# Antibody replacements against a glucosamidase-like domain

The target is a mannosyl-glycoprotein endo-beta-N-acetylglucosamidase-like domain-containing protein from Verrucomicrobiota.

Target sequence (residues unprefixed): MSTLSDTYASQFHACAIRPEHAAAVQAEAERIRLHRQRYATVAAQFTGMPWWVPGILHSLESGLSFHQNLHNGAPLSARTVQIPRDRPIAGTPPFTWEESAREALVCGGLDQITDWSPGQALATFENYNGTGYRKRGVPSPYLWSFTDQYRCGRYTADGRYDPLAVSRQCGCAALLKIIF

Starting Fv (heavy chain H:, light chain L:, each numbered sequentially): VH: EVQLVESGPALVKPTQTLTLTCSFSGFSLDDNIFSVSWIRQPPGKALEWLALIEKYFNDEYITYSSSLKTRLTISKDTSKSQVVLTMTNMDPVDTATYYCARDLSGKPRRIHGLELWGRGTLVTVSS VL: QPVLTQPPSASGTPGQRVTISCSGSSSNIGAYDVSWYQQVPGTAPKLLIYGNNNRPSGVPDRFSGSKSATSASLAISGLQSEDEADYYCAATDPSLRVPNVFGGGTKLTVL

Modelled complex:
């Protein structure tokens, strides 16, 4: 019986970055690598977490800004007010990005993950973002955008899934394909 | 299709307790992440945020407007896909259209905004 | 005494460009993204701009947002009669601990 992790591992192995997006994926992966040591500092506080886990999430959630928290992109000058609220729990503002990012990963349950093979990593990233696409049975652009595993379809501002709308954000799988 | 609909009494007498229900279709309160707010608008006046209830994985949060905190209670009933607002000791100044609104799940977390609004329900407080 | 200050009214003629301002502080507008809502009389508010300058699907490109320092601006180019509405800005205010503090609103009249 195949698990979701097994399914995503097979998809990841088979996927290719779309040629029209290759330069954009490469550029974002280079930006992530530029700050590898900061990501490694955060990841080292967790059992078995690769440095690229906080890096990929930082790209998807905060546009690689070290002035914004990993929780929801809010400033580091105060505990969060928007969801997730009142984070970080410990310490006093202003926060360093690293201390805030560690708390964001714990808040999202990533401290419970010790297997970071591609299938499990992608399932974990999807859980971090939300499982709306999984529940609908369509590819998540958060994971698969810019790869051949995704063509179109996304949730729009009116709360609808629009099967023709196209995500313009580089997906987790595309980044992981280059970083590996 | 995702929809929010407010329901409750159109007329309330001073000192009574108002109970408003926000009913959902097209999404689930079981999702890992959601945020639902109540906002009111007195006739001809500005929007005023009242309260929210939200979920973030295993954590739930409730926040009230500080000026109305002692009068407000918000709760959810996941099995009915409903959020309920209760406001005690109603006064004629509380006459307003009451809206529920939510952030949509499935978007990157750094995108914020009340993207889905109910049509609103007018509550008149009069003897 | 809204935390976010908007002019109470604005007006323009069809085809004009109109701007609506929203003034706040370094802790709210200066640090958090601004959203804008359009409310046609008798209807619920509708999200018009999020993340300072992004339009939801279905919002015409003649609506645009910008932010500088502690102030945000909504611009409407090519003004049309259906743009007659109330416009509200919103942002997070960390001192009040409120995720969506609304401005006082601006009534736009199309002459």
């Amino acid at each position: 019986m195949s698990t979701l992790s097994d399914t995503y591992a097979s998809q990841f192995h088979a996927c290719a970055i779309r040629p029209e997006h290759a330069a954009a994926v490469q550029a974002e992966a280079e930006r992530i690598r530029l700050h590898r040591q900061r990501y490694a500092t955060v990841a080292a506080q967790f059992t078995g977490m690769p440095w690229w886990v906080p890096g990929i999430l930082h790209s998807l959630e905060s546009g690689l800004s070290f002035h914004q928290n990993l929780h929801n992109g809010a400033p580091l000058s105060a505990r969060t007010v928007q969801i997730p609220r009142d984070r970080p729990i410990a310490g006093t503002p202003p926060f360093t990005w690293e201390e805030s990012a560690r708390e964001a990963l714990v808040c999202g349950g990533l401290d419970q993950i010790t297997d970071w093979s591609p299938g499990q990593a992608l399932a974990t990233f999807e859980n971090y973002n939300g499982t709306g696409y999984r529940k609908r049975g369509v590819p998540s652009p958060y994971l698969w955008s810019f790869t051949d595993q995704y063509r179109c379809g996304r949730y729009t501002a009116d709360g609808r899934y629009d099967p023709l709308a196209v995500s313009r954000q580089c997906g987790c799988a595309a980044l992981l394909k280059i970083i590996f | 299709e995702v929809q929010l609909v407010e329901s409750g009494p159109a007329l309330v007498k001073p000192t009574q307790t108002l109970t408003l229900t926000c009913s959902f279709s097209g999404f689930s309160l079981d999702d890992n992440i959601f945020s639902v707010s109540w906002i009111r608008q007195p006739p001809g006046k500005a929007l005023e945020w009242l309260a929210l209830i939200e979920k973030y994985f295993n954590d739930e949060y409730i926040t009230y407007s500080s000026s109305l905190k002692t009068r407000l209670t918000i709760s959810k009933d996941t099995s009915k896909s409903q959020v309920v607002l209760t406001m005690t000791n109603m006064d004629p100044v509380d006459t307003a259209t009451y809206y529920c609104a939510r952030d949509l799940s499935g978007k990157p977390r750094r995108i914020h905004g009340l993207e889905l609004w109910g049509r609103g329900t007018l509550v008149t407080v009069s003897s | 005494q809204p935390v976010l200050t908007q002019p109470p009214s604005a007006s323009g003629t069809p085809g004009q460009r109109v701007t609506i301002s929203c003034s706040g502080s370094s802790s709210n507008i200066g640090a958090y993204d601004v959203s804008w809502y359009q409310q046609v009389p008798g209807t619920a508010p509708k999200l018009l701009i999020y993340g300072n300058n992004n339009r939801p699907s279905g919002v015409p490109d003649r609506f645009s947002g910008s932010k500088s320092a502690t102030s945000a601006s909504l611009a409407i180019s090519g003004l049309q009669s259906e743009d007659e509405a109330d416009y509200y800005c919103a942002a997070t205010d960390p001192s009040l601990r409120v995720p969506n503090v609304f401005g006082g609103g601006t009534k736009l009249t199309v002459l």

All structures and binding effects described here are computed, and none has been measured.

## H:Y61→E + H:I111→L + H:H112→A

Should these replacements be made, predicted recognition of the target deteriorates sharply. In the starting design, H:Y61 lies against R85 and hydrogen-bonds to R87, H:H112 hydrogen-bonds to Q82 and the N72 backbone, and H:I111 has no stable partner. The mutant cannot be placed reliably, so we cannot tell which change hurts.

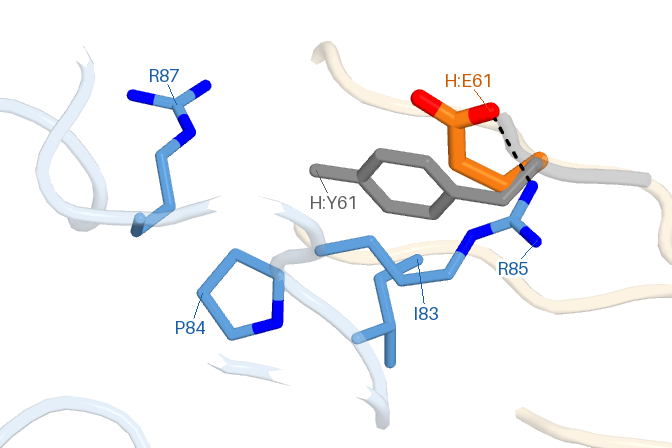
H:Y61→E near R85 and R87, with the old side chain gray, the new one orange and target residues blue. Here and below, any dashes link polar atoms that lie close in one sampled model; only those that persist from model to model count as bonds in the text.

## H:R109→N + L:Y32→M + L:R97→S

Carrying these replacements, the binder is expected to hold the target far more weakly than the starting design does. H:R109 in CDR-H3 normally pairs with E61, L:R97 in CDR-L3 pairs with D86, and L:Y32 rests on P75. No convincing binding mode emerges, plausibly because two salt bridges go at once.

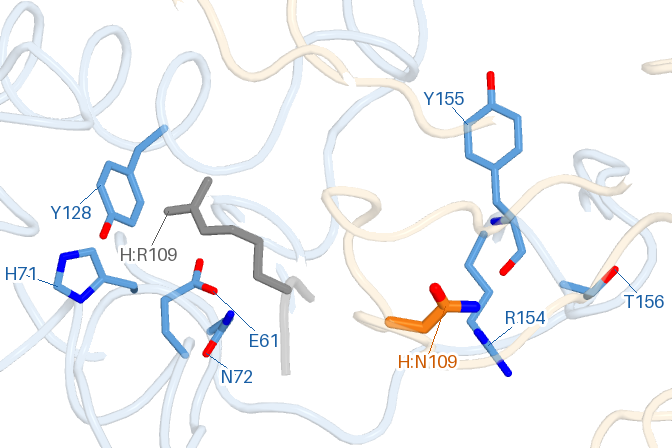
H:R109→N, laid onto the earlier pose, with E61, H71, N72 and Y128.

## H:F57→K + H:G106→V + H:R110→G

Here the replacements lower predicted binding steeply. H:F57 in CDR-H2 covers G108 and Y128, H:G106 grazes N129 and Y133, and H:R110 leans on E61 and S62. The mutant's placement is uncertain. Putting a charge where a ring packed could be costly, as could moving a glycine within CDR-H3.

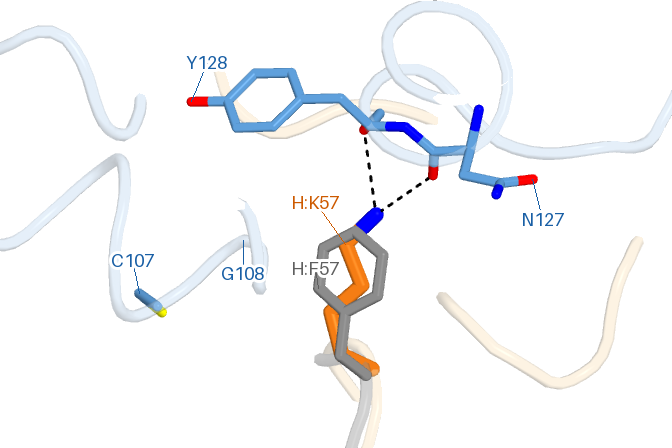
H:F57→K beside C107, G108, N127 and Y128.

## H:Y61→E + H:D103→M + H:K107→R

This mutant's affinity probably rises above that of the starting design. H:K107 only brushed N129, whereas arginine forms a salt bridge with E61 and a hydrogen bond to Y128. H:D103 had no steady partner, while the flexible, nonpolar methionine settles against Q82 and I83. H:E61 stays against R85 but gives up the bond to R87.

The binder shifts, and H:H112 leaves Q82. In CDR-H1, H:L29 now meets Y133 and makes backbone hydrogen bonds with T131 and G132. The new CDR-H3 contacts offer a likely explanation, though no replacement is tested alone. All three carry forward.

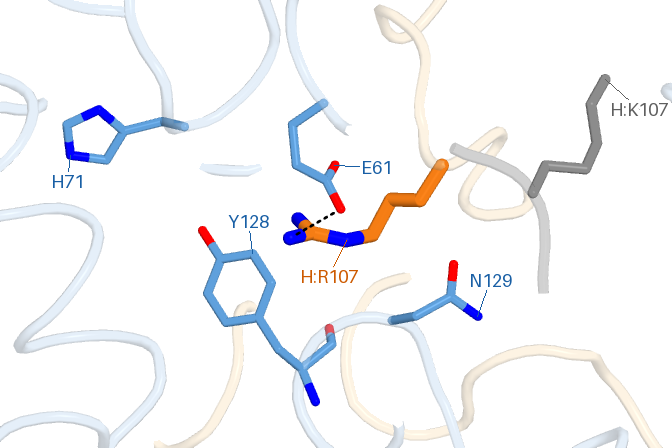
H:K107→R among E61, H71, Y128 and N129.

## H:F57→H + H:M103→D + L:R97→N

For this mutant, predicted binding strength shrinks greatly relative to the best design so far. H:F57 against C107, G108 and Y128, and H:M103 against Q82 and I83, both give way to more polar residues. Asparagine also lacks the charge with which L:R97 pairs with D86. Any of these might explain why no dependable complex is found.

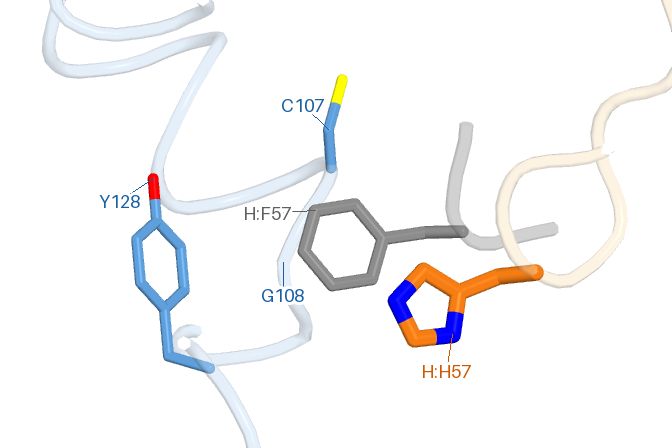
H:F57→H, laid onto the earlier pose, with C107, G108 and Y128.

## H:L29→T + H:M103→Y + H:R109→A

With these replacements, modelled recognition deteriorates severely, and the binder finds no clear seat. Threonine is shorter and more polar than H:L29, which nestles against Y133 and Y155. Tyrosine may be too rigid for the place H:M103 fills. H:R109 only skims E61 in the best design so far, so its contacts explain little.

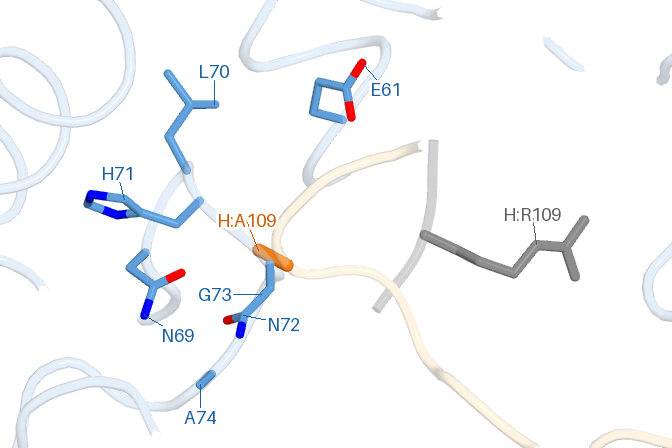
H:R109→A, laid onto the earlier pose, near E61, H71 and N72.

## H:D31→N + H:Y56→S + L:P99→K

The binder carrying this set forms a far weaker predicted interaction than the best design so far. H:D31 loses the charge it offers K135, and lysine replaces the proline lying against Q82. Serine is too small to span H71, I83, P84 and C107 as the H:Y56 ring does. The resulting geometry is too uncertain to apportion the loss.

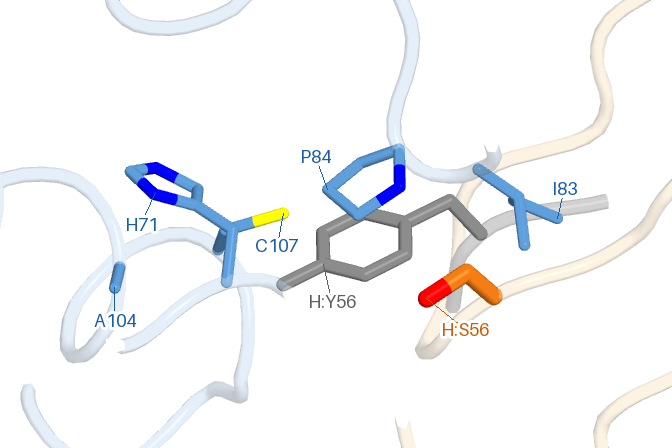
H:Y56→S facing H71, I83, P84 and C107.

## H:Y56→S + L:Y32→F

Here the pair lowers computed binding drastically. H:S56 touches only I83, the binder moves, and H:L29 loses Y133 and its backbone bonds. L:F32 keeps the contact with P75 and adds A78, so I suspect the missing CDR-H2 ring more than the missing CDR-L1 hydroxyl.

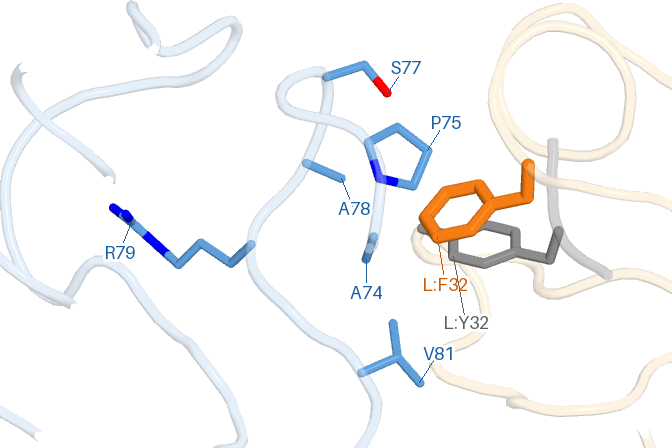
L:Y32→F beside A74, P75 and A78.

## H:L52→Q + H:I111→L

This mutant's affinity probably exceeds that of the best design so far. Both positions actually withdraw: H:Q52 only grazes Q82, where leucine packed, and H:L111 loses a faint contact with N72. Nearby, H:E54 gains P84 and a hydrogen bond to the R85 backbone, although H:R107 loses its salt bridge. The direct contacts do not explain the gain, which may come from the loops settling differently. Both replacements are kept.

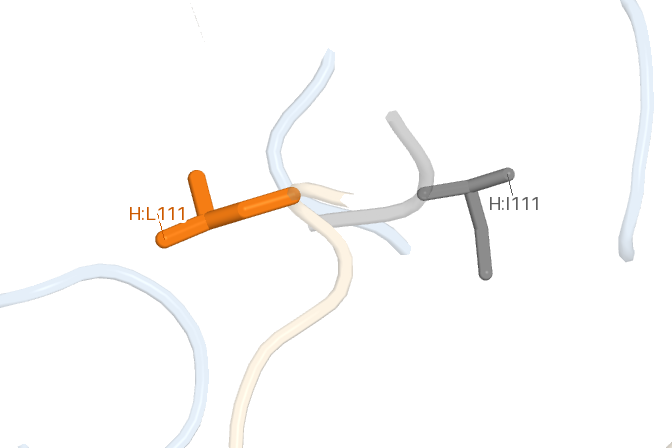
H:I111→L, with the old binder laid onto the new pose and no target residue close enough to draw.

## H:H112→A + H:E115→V + L:D33→G

For this mutant, predicted binding strength grows again. H:V115 keeps the contact with A157 and adds D158, and removing a negative charge beside that aspartate may relieve repulsion. Neither H:112 nor L:33 touches the target steadily before or after, so any contribution is presumably indirect. L:Y32 picks up A74, and L:Y50 picks up A157.

All three are kept. Each replacement from the first mutant is now in the best design so far, which suggests that their effects depend on context.

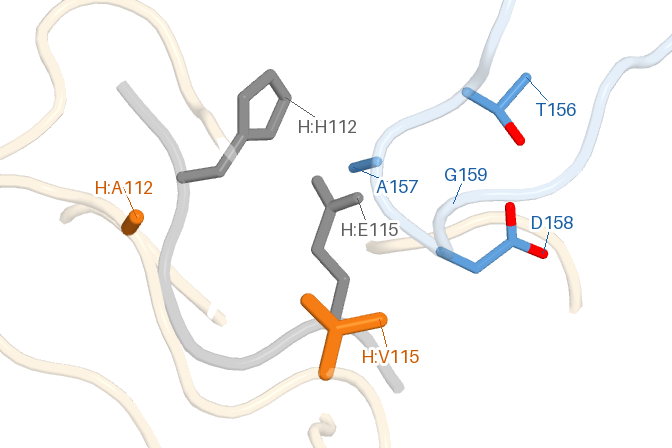
H:E115→V and H:H112→A, shown with T156, A157, D158 and G159.

## H:Y56→K + H:R109→N

Should this pair be introduced, predicted recognition falls far below the best design so far. Lysine, like serine, keeps only I83 of the tyrosine's partners. By now H:R109 pairs with E61 and hydrogen-bonds to the backbone of H71 and N72, whereas asparagine merely touches A74. The binder shifts and H:L29 comes loose, probably because two anchors weaken together.

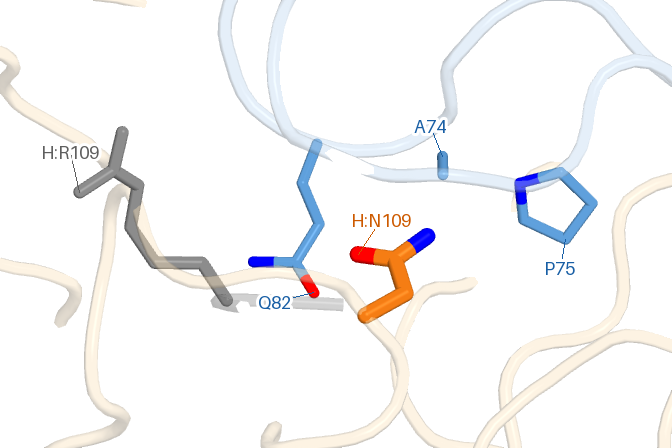
H:R109→N near A74, P75 and Q82, with the old binder laid onto the new pose.

## H:S28→N + H:F57→N

Carrying these two asparagines, the binder has a weaker modelled interaction than the best design so far. H:N57 hydrogen-bonds to the N127 backbone, apparently a poor exchange for the ring's packing on C107, G108 and Y128. H:N28 drops the serine's faint contacts with G132 and Y155. The pose changes, and neighbouring H:L29 loses its backbone bonds.

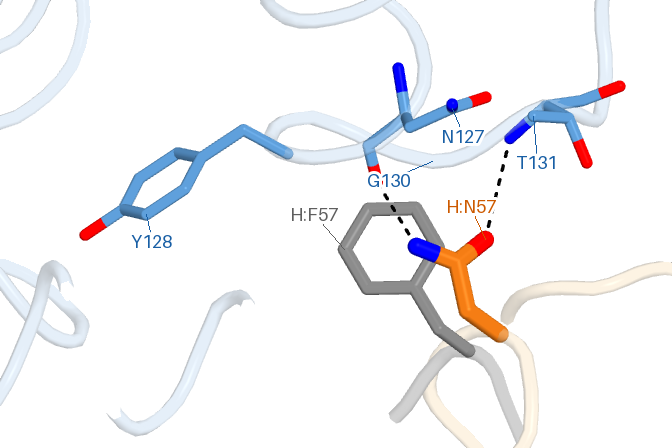
H:F57→N near N127 and Y128, with the old binder laid onto the new pose.

## H:R107→T + L:P56→V

Here the replacements lower predicted binding. H:R107 again pairs with E61 in the best design so far, but threonine is short and neutral and only brushes A157. L:V56 gives up just a marginal contact with A157, making the arginine the likelier loss. H:L29 also disengages from T131, G132 and Y133.

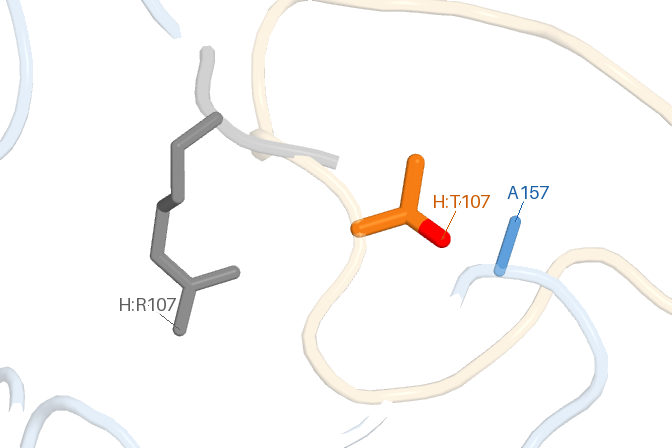
H:R107→T near A157, with the old binder laid onto the new pose.

## H:D30→Y + H:Y56→I

This mutant's affinity probably sinks far below that of the best design so far. H:Y30 leaves the aspartate's place against N129 and G130 and scarcely reaches K135, while H:L29 loses its backbone bonds. Isoleucine at H:56 retains only I83, as serine and lysine did, suggesting that hydrophobicity cannot substitute for a broad ring.

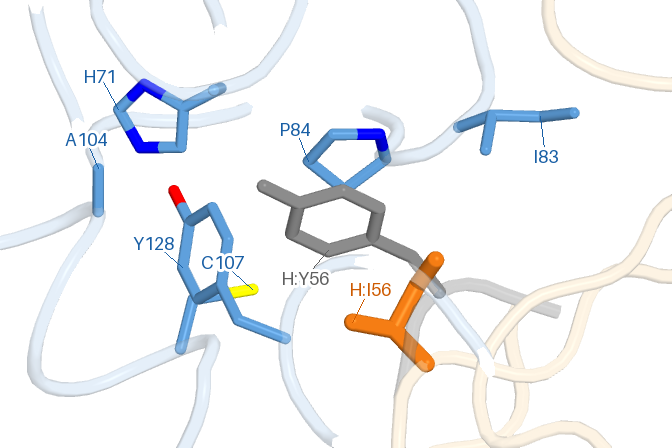
H:Y56→I among H71, I83, P84 and C107.

## H:L29→Y + H:R107→Y + H:R110→Y

With three new tyrosines, the expected strength of binding shrinks markedly. H:Y29 preserves the leucine's packing and backbone bonds, so the trouble probably lies in CDR-H3. H:Y107 abandons E61, and H:Y110 hardly reaches N72, where arginine bonded to the backbone of N72 and G73 and lay against A74. New hydrogen bonds from H:D31 and H:N32 apparently do not compensate.

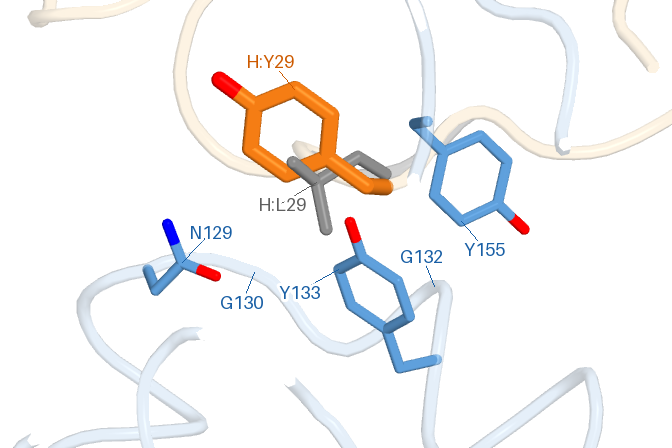
H:L29→Y beside N129, G132, Y133 and Y155.

## The best design overall

The best design carries H:L52→Q + H:Y61→E + H:D103→M + H:K107→R + H:I111→L + H:H112→A + H:E115→V + L:D33→G. It is predicted to bind far better than the starting design, with a confidently modelled interface.

Final sequence: VH: EVQLVESGPALVKPTQTLTLTCSFSGFSLDDNIFSVSWIRQPPGKALEWLAQIEKYFNDEEITYSSSLKTRLTISKDTSKSQVVLTMTNMDPVDTATYYCARMLSGRPRRLAGLVLWGRGTLVTVSS VL: QPVLTQPPSASGTPGQRVTISCSGSSSNIGAYGVSWYQQVPGTAPKLLIYGNNNRPSGVPDRFSGSKSATSASLAISGLQSEDEADYYCAATDPSLRVPNVFGGGTKLTVL

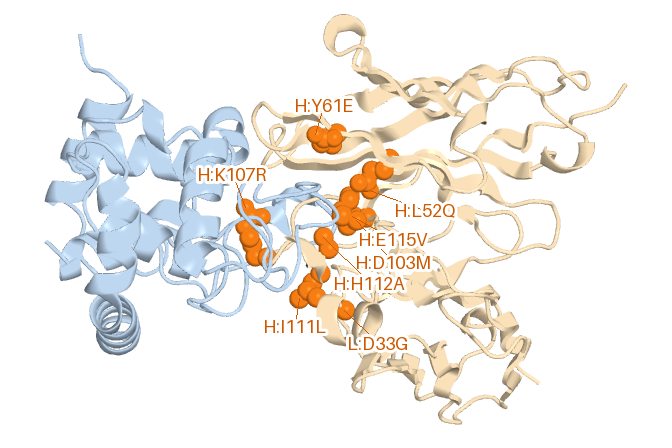
The final complex, with the target pale blue, the binder pale orange and side chains that differ from the start as orange spheres.

## What this target wants

Because every mutant combines replacements, the preferences at single positions are inferences. The predictions favor aromatic rings in CDR-H2: H:Y56 across H71, I83, P84 and C107, and H:F57 on G108 and Y128. In CDR-H3 they favor long, positive side chains, with H:R107 and H:R109 facing E61 and H:R110 along N72 to A74. Nonpolar H:M103 suits Q82 and I83, and neutral H:V115 suits A157 and D158.

Around these, the best design retains salt bridges from H:D31 to K135, H:D59 to R87 and L:R97 to D86. H:L29 packs against Y133 and Y155 and pairs its backbone with T131 and G132. That pairing disappears in several weaker mutants, though keeping it is not enough.

The predictions argue against exchanging the CDR-H2 rings for small, aliphatic or polar residues, replacing the interface arginines with neutral ones, and trading broad packing for a lone hydrogen bond.